The target, adenosylcobinamide kinase from Clostridia (possibly one domain of it): MKLYIGGAYQGQEELARQENPDGEIFERFHETIRGKVQKEGQEALAFAEMFCREHPEAVIVSDEVGSGVVPMAAEDRAFRETVGRVLCVIARNAEQVTRCVCGIGVRIK

The starting antibody Fv: VH: EVQLVESGGGLVQPGRSLRLSCAASGFTFRNYAMHWARQVPGKGLEWVSGIYGSEGDIEYADSVKGRFAMSRDNAKNSLYLEMNSLRTEDTALYYCAKLGGDFNSRSKGSKDVWGQGTTVTVSS VL: DIQMTQSPSSLSASVGDRVTITCRASQSIYNFLSWYQQKPGKAPKLLINSASDLQSGVPPWFSGSGSGTDFTLTISSLQPEDFATYYCQQQYSPSYTFGQGTKVEIK

Predicted structure:
């Protein structure tokens, strides 16, 4: 399992494709979390564990939604927390984690 | 085109062994957990086993635990079920499956995939 | 293993009827519940994932609801092609148990 993360528009999708030309890539994973996880907390962790179980060698690309301005709406704040918790579980299970900054990948695991 | 094809079914006596195979194509096999399920004709579906990693994160239904051994070969896009100490109640149509919904936002095609099944008959 | 109990085991209905099938888990599975349709001689087909997420190509008269332990599959207006057996399956625990099935037959 490999994880590529970064702020919006940092090029993590392009970098993942370049480094994994033959792989199936789970892009925009923060949006998948939005669509599949309705509650923060234990449901989010259960989702993350189930995903890692189902996709043992996947390449995952996600925005770091928690690294920007704090949203005013409570639902948007809950989404930020949910993504952060899910990505922590994915990163623990990943053999490689790369953070993309301005189109440049930094290996953090 | 996404496809799973089972083989290795047949007629065997109780106490004997059989090895089922499943050939996968049309998707990145190593990215997905793989499962075996079975169905006695005219009866319900039973989940048999799932393999969640290349290094043997494997779960079995209680009814087969200790008798069946699941494995995969990602280089050959192949899934296996070794069935030992077979019993008459193991008689069923055995499916190879990629279970679960679509988690890939781009493809939408990462849905469940089932093979046609292979029949195992255990009788004297 | 988590037990999944479906109700009813079978039912008879007419075209156009509203059909409701329930599934109960022996413990909370949050929303990690799938619904499958199976016609005779065919492999199962995924209809609904995550309790309520209708899969692509599935008719809009199917819907799913529930969370925790109690889940419902609803067919709002039964069509001739919907006479089949329906299964729930939990994917919360690594032992992906199925319900026993609900057969929907022509009245």
């Amino acid at each position: 399992m490999k994880l590529y993360i970064g702020g919006a528009y940092q090029g993590q999708e392009e970098l993942a494709r370049q480094e994994n030309p033959d792989g199936e890539i789970f892009e925009r994973f923060h949006e998948t979390i939005r669509g599949k996880v309705q509650k923060e907390g234990q449901e989010a962790l259960a989702f993350a564990e189930m995903f890692c179980r189902e996709h043992p060698e996947a390449v995952i690309v996600s925005d770091e939604v928690g690294s920007g301005v704090v949203p005013m709406a409570a639902e948007d704040r809950a989404f930020r927390e949910t993504v952060g918790r899910v990505l922590c579980v994915i990163a623990r299970n990943a053999e490689q984690v790369t953070r993309c900054v301005c189109g440049i990948g930094v290996r953090i695991k | 085109e996404v496809q799973l094809v089972e083989s290795g079914g047949g007629l065997v006596q109780p106490g004997r062994s059989l090895r089922l195979s499943c050939a996968a194509s049309g998707f990145t096999f190593r990215n997905y957990a793989m499962h075996w399920a079975r169905q006695v004709p005219g009866k319900g579906l039973e989940w048999v086993s799932g393999i969640y990693g290349s290094e043997g994160d494997i779960e079995y239904a209680d009814s087969v635990k200790g008798r069946f051994a699941m494995s995969r070969d990602n280089a050959k896009n192949s899934l296996y079920l070794e069935m030992n100490s077979l019993r008459t109640e193991d008689t069923a149509l055995y499916y190879c499956a990629k279970l679960g919904g679509d988690f890939n936002s781009r493809s939408k095609g990462s849905k469940d995939v089932w093979g046609q099944g292979t029949t195992v008959t255990v009788s004297s | 293993d988590i037990q999944m109990t479906q109700s009813p085991s079978s039912l008879s209905a007419s075209v156009g009827d509203r059909v409701t099938i329930t599934c109960r888990a022996s413990q909370s599975i949050y929303n990690f519940l799938s619904w499958y349709q199976q016609k005779p001689g065919k492999a199962p087909k995924l209809l609904i994932n995550s309790a309520s997420d209708l899969q692509s190509g599935v008719p809009p008269w199917f819907s799913g609801s529930g969370s925790g332990t109690d889940f419902t599959l609803t067919i709002s207006s039964l069509q001739p092609e919907d006479f089949a057996t329906y299964y729930c399956q939990q994917q919360y625990s690594p032992s992906y148990t199925f319900g026993q099935g609900t057969k929907v037959e022509i009245k």

The site combines a helical face, running from Gln42 to Glu54, with nearby Lys36 and loops carrying Glu24, Phe26, Glu27 and Glu57. Residues marked HC or LC belong to the antibody's heavy or light chain, each numbered sequentially; unmarked residues are the target's. Every structure and outcome here is predicted, and none is measured. Each step mutates the reference, the best design so far.

Step 1 makes HC Ala33→Asp and HC Ser54→Thr. The alanine packs against Glu54 and shares a backbone hydrogen bond with it, while the serine grazes Glu57. The modelled interface deteriorates sharply, and no reliable pose emerges. A carboxylate beside Glu54 would plausibly be repelled, though the threonine may contribute.

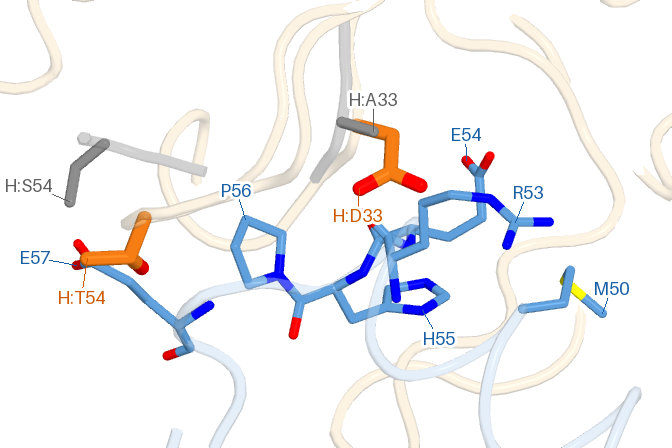
HC Ala33→Asp and Ser54→Thr, overlaid on the earlier pose near Glu54 and Glu57, with old side chains gray, new ones orange and target residues blue. Throughout, dashed lines are the polar contacts of just the one model drawn; the text goes by what most predictions agree on, which may be fewer bonds.

Step 2 pairs HC Phe103→Asn with LC Phe32→Trp. Both phenylalanines touch Phe47 and Met50, and HC Phe103 also reaches Phe26, Lys36, Phe51 and His55. The variant scores far below the reference and cannot be placed confidently. A small polar amide probably covers this hydrophobic patch poorly, and tryptophan may crowd it.

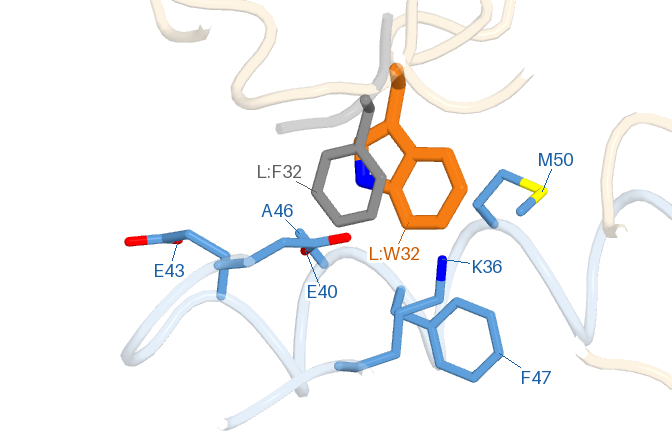
LC Phe32→Trp near Ala46, Phe47 and Met50.

Step 3 brings LC Phe32→Leu and LC Ser93→Glu. The ring rests on Ala46, Phe47 and Met50; the serine only brushes Arg53. The predicted effect is positive, and this becomes the reference. Leucine keeps the same partners, glutamate still just brushes Arg53, and LC Ser50 gains a hydrogen bond to Lys36. A smaller hydrophobe may fit better, or the acid may complement Arg53 at a distance.

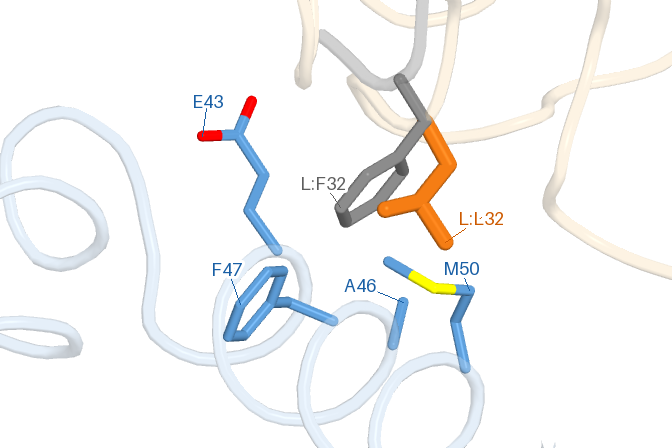
LC Phe32→Leu beside Ala46, Phe47 and Met50.

Step 4 changes two asparagines: HC Asn31→Ser, at a contact with Glu57, and LC Asn31→Phe, at a contact with Glu43. The design ranks about level, so the reference stays. Serine touches Glu24, and phenylalanine spreads across Lys36, Glu43 and Phe47. Broader contact evidently need not bring a gain.

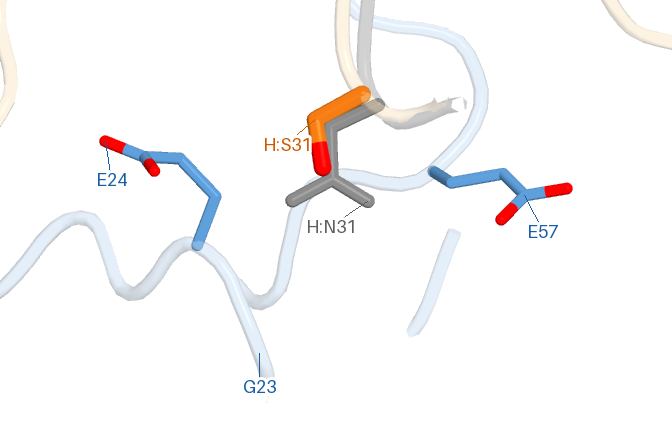
HC Asn31→Ser near Glu24 and Glu57.

Step 5 combines LC Asn31→Thr with LC Tyr96→Trp. The asparagine lies against Glu43, and the tyrosine packs and hydrogen-bonds with Arg53 and Glu54. The modelled interface improves, and both mutations carry forward. Threonine keeps the Glu43 contact, tryptophan scarcely reaches either of the tyrosine's partners, and HC Leu99 now meets Glu54. These contacts do not readily explain the gain.

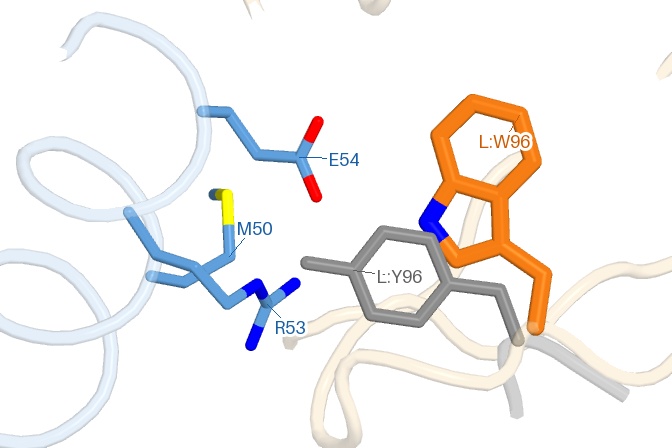
LC Tyr96→Trp near Met50, Arg53 and Glu54.

Step 6 makes HC Asn104→Ser and LC Trp96→Tyr. The asparagine hydrogen-bonds to the Glu27 backbone, while the tryptophan skims Arg53 and Glu54. This pair ranks far worse and is dropped. Tyrosine recovers its hydrogen bonds, but serine holds no stable contact. Because earlier references tolerate that tyrosine, suspicion falls mainly on serine, which may be too short to reach Glu27.

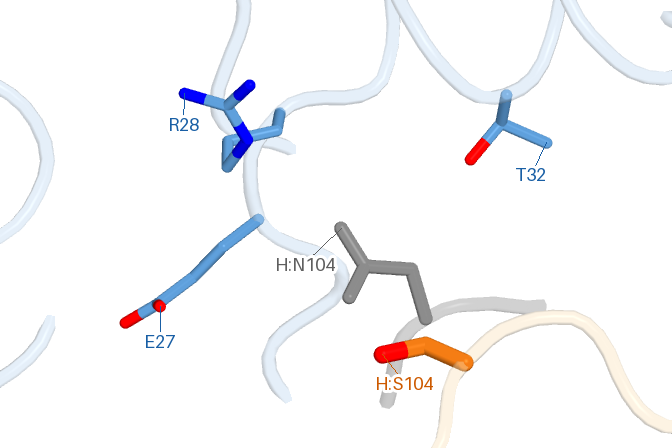
HC Asn104→Ser near Glu27, Arg28 and Thr32.

Step 7 introduces HC Asn31→Tyr and LC Tyr92→Leu. The asparagine touches Glu57, and the tyrosine's backbone hydrogen-bonds to Arg53. The pair is predicted to be harmless, without displacing the reference. The new tyrosine lies across Gly23, Glu24 and Glu57 through Val59, bonding to the Glu24 backbone. Leucine preserves the Arg53 bond, which makes sense for a main-chain interaction.

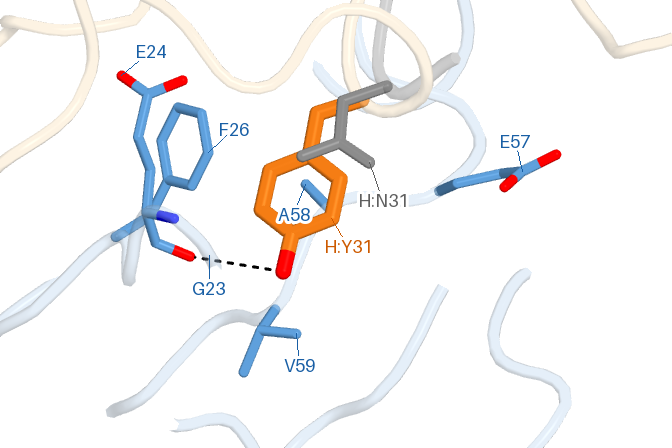
HC Asn31→Tyr among Gly23, Glu24, Glu57, Ala58 and Val59.

Step 8 makes LC Leu32→Glu, where leucine covers Ala46, Phe47 and Met50, and LC Glu93→Phe, at the fringe of Arg53. The predicted effect is strongly negative, with no dependable pose. Burying a charge against nonpolar side chains is a likely cost, although losing the acid near Arg53 could also matter.

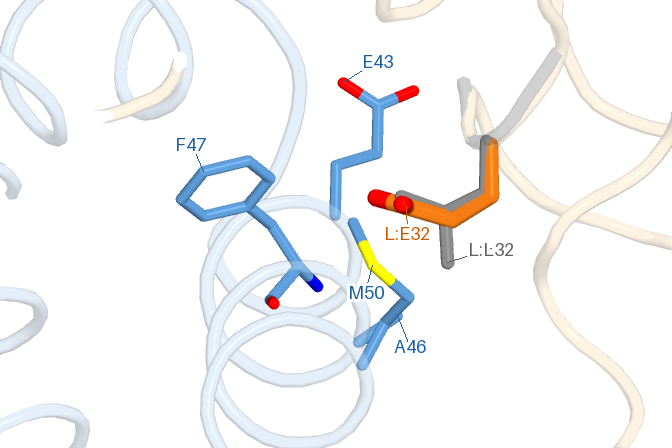
LC Leu32→Glu, overlaid on the earlier pose beside Ala46, Phe47 and Met50.

Step 9 tries HC Arg106→Lys and HC Ser107→Thr. The arginine forms a salt bridge with Glu27 but also presses against like-charged Arg17; the serine has no lasting partner. The variant scores alongside the reference and is not adopted. Lysine touches Glu27 without the bridge, and threonine reaches Glu24. Lost attraction and relieved repulsion may roughly cancel.

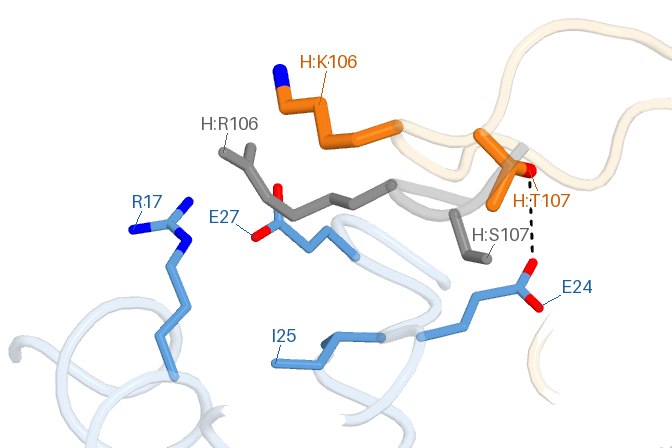
HC Arg106→Lys and Ser107→Thr near Arg17, Glu24 and Glu27.

Step 10 makes HC Tyr32→Trp and HC Phe103→Tyr. The tyrosine hydrogen-bonds to Glu24 and packs against it and His55; the phenylalanine sits among Phe26, Phe47 and Phe51. The design ranks worse and is set aside. Both replacements keep those contacts and add others, tryptophan with Phe26 and tyrosine with His55 and Thr32, so the contacts leave the decline unexplained. A hydroxyl may be unwelcome in the aromatic cluster.

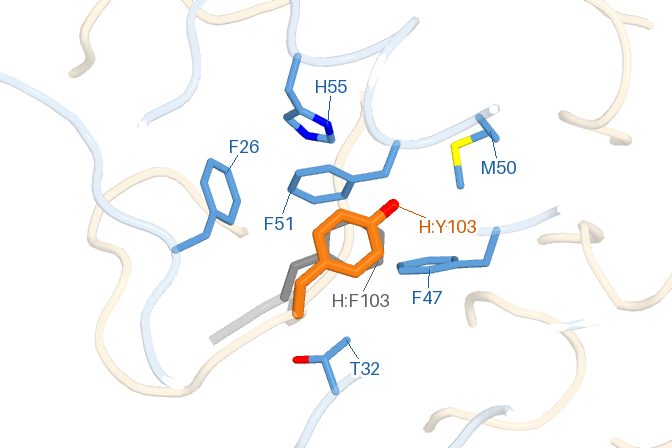
HC Phe103→Tyr among Phe26, Phe47, Phe51 and His55.

Step 11 pairs HC Tyr32→Ile with LC Tyr92→Gly. The first tyrosine engages Glu24 and His55, and the second bonds through its backbone to Arg53. The modelled interface deteriorates badly, leaving the reference in place. Isoleucine only grazes Glu57, glycine loses hold of the target, and HC Ala33 loses its Glu54 backbone bond. The heavy-chain loop may need a ring's support, and flexible glycine may loosen the light-chain loop.

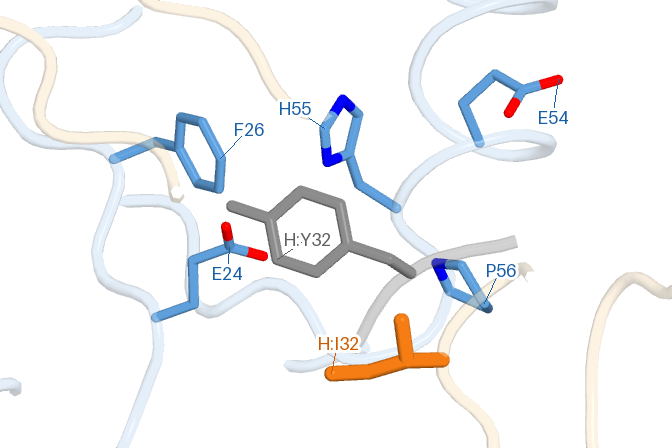
HC Tyr32→Ile near Glu24, Phe26 and His55.

Step 12 brings HC Ser105→His and LC Leu32→Met. The serine makes no consistent contact, while the leucine covers Ala46, Phe47 and Met50. The pair is predicted to be harmful and is not kept. Histidine meets Arg28, and methionine retains leucine's partners. The cause is unclear, though methionine's greater flexibility could make it costlier to hold in place.

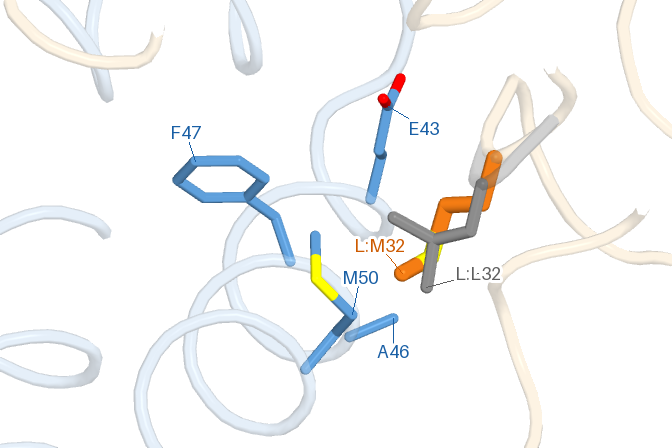
LC Leu32→Met beside Ala46, Phe47 and Met50.

Step 13 combines HC Thr28→Arg with HC Asn31→Ser, whose original residues touch Glu24 and Glu57 respectively. It scores above the reference and replaces it. Arginine hydrogen-bonds to the Asp22 backbone and, through its own backbone, to Glu24. Serine touches both glutamates and bonds to the Glu57 backbone. Meanwhile, HC Tyr32 loses its Glu24 hydrogen bond and HC Arg106 its salt bridge. A positive charge should suit these acidic loops, but neither mutation is tested alone.

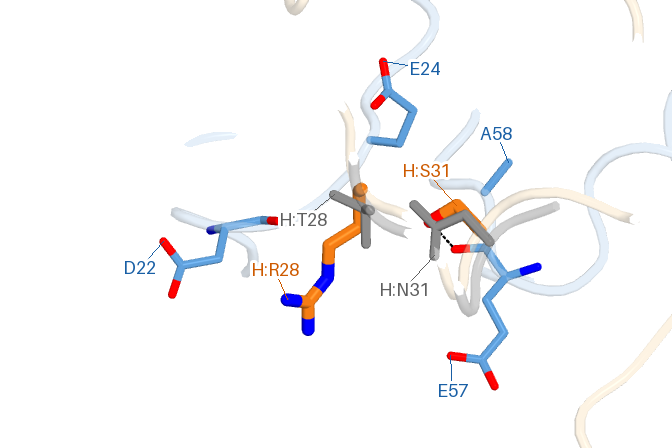
HC Thr28→Arg and Asn31→Ser near Asp22, Glu24 and Glu57.

Step 14 makes HC Tyr32→Asn and HC Ala33→Val. The tyrosine rests on Glu24 and His55, and the alanine pairs backbones with Glu54. The predicted effect is heavily negative, so both are discarded. The pose shifts: asparagine just brushes Glu57, valine touches Glu54 and Pro56 without the backbone bond, and HC Arg28 loses Asp22 and Glu24. Removing the ring and adding a branched neighbor may each unseat this loop.

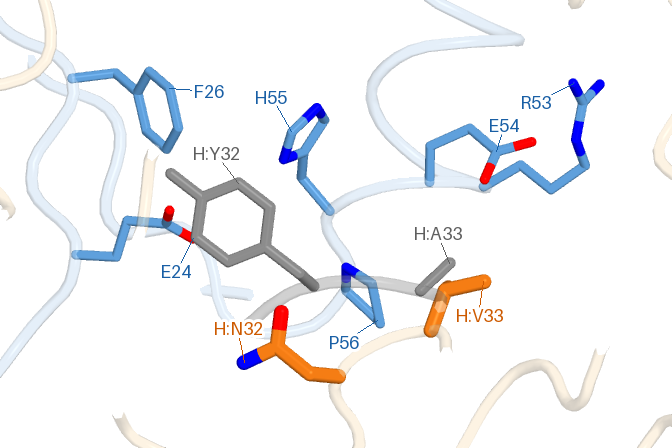
HC Tyr32→Asn and Ala33→Val near Glu24, Glu54, His55 and Pro56.

Step 15 introduces HC His35→Asn and HC Arg106→Leu. The histidine hydrogen-bonds to Glu54, while the arginine now only skirts Arg17, Asn20, Pro21 and Ile25. The variant ranks far worse and is dropped. Asparagine has no stable partner, and leucine lightly touches Ile25 and Glu27. Losing the Glu54 bond seems the likelier cause, though removing a positive charge near an acidic surface may add to it.

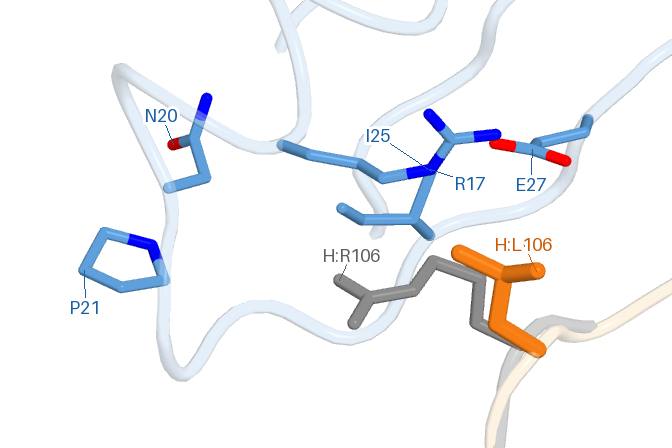
HC Arg106→Leu near Arg17, Ile25 and Glu27.

The best design comes from step 13 and carries HC Arg28 and Ser31 with LC Thr31, Leu32, Glu93 and Trp96. It ranks far better than the start, with a confidently predicted interface.

Its sequence: VH: EVQLVESGGGLVQPGRSLRLSCAASGFRFRSYAMHWARQVPGKGLEWVSGIYGSEGDIEYADSVKGRFAMSRDNAKNSLYLEMNSLRTEDTALYYCAKLGGDFNSRSKGSKDVWGQGTTVTVSS VL: DIQMTQSPSSLSASVGDRVTITCRASQSIYTLLSWYQQKPGKAPKLLINSASDLQSGVPPWFSGSGSGTDFTLTISSLQPEDFATYYCQQQYEPSWTFGQGTKVEIK

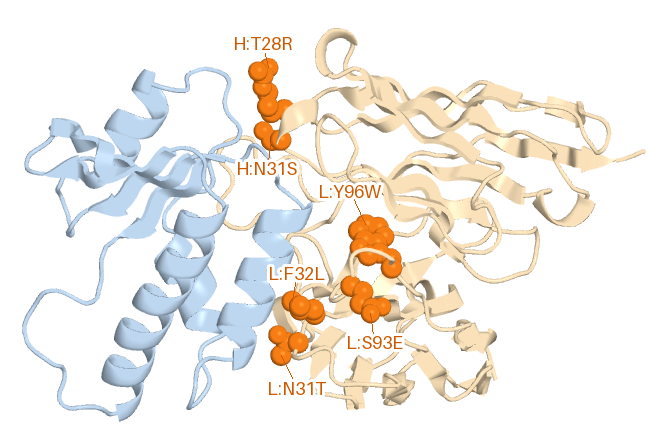
The final complex, with the target pale blue, the antibody pale orange and side chains differing from the start as orange spheres.

Since mutations come in pairs, preferences at single positions remain inferences. The predictions favor a nonpolar center: phenylalanine at HC 103 against Phe26, Phe47 and Phe51, and leucine at LC 32 against Ala46, Phe47 and Met50. Around it they favor well-placed polar contacts, with small HC Ala33 and hydrogen-bonding HC His35 at Glu54, HC Asn104 at the Glu27 backbone, and the backbone of LC 91 to 93 at Arg53. The acidic loops appear to suit arginine at HC 28 together with serine at HC 31, beside tyrosine at HC 32, while position 31 in either chain seems to tolerate variety.

The predictions discourage polar or charged replacements in the hydrophobic center, acidic or branched side chains at HC 33, loss of the ring at HC 32, shorter residues at HC 35 or 104, and possibly glycine at LC 92. Larger side chains that merely add contacts bring no predicted advantage here.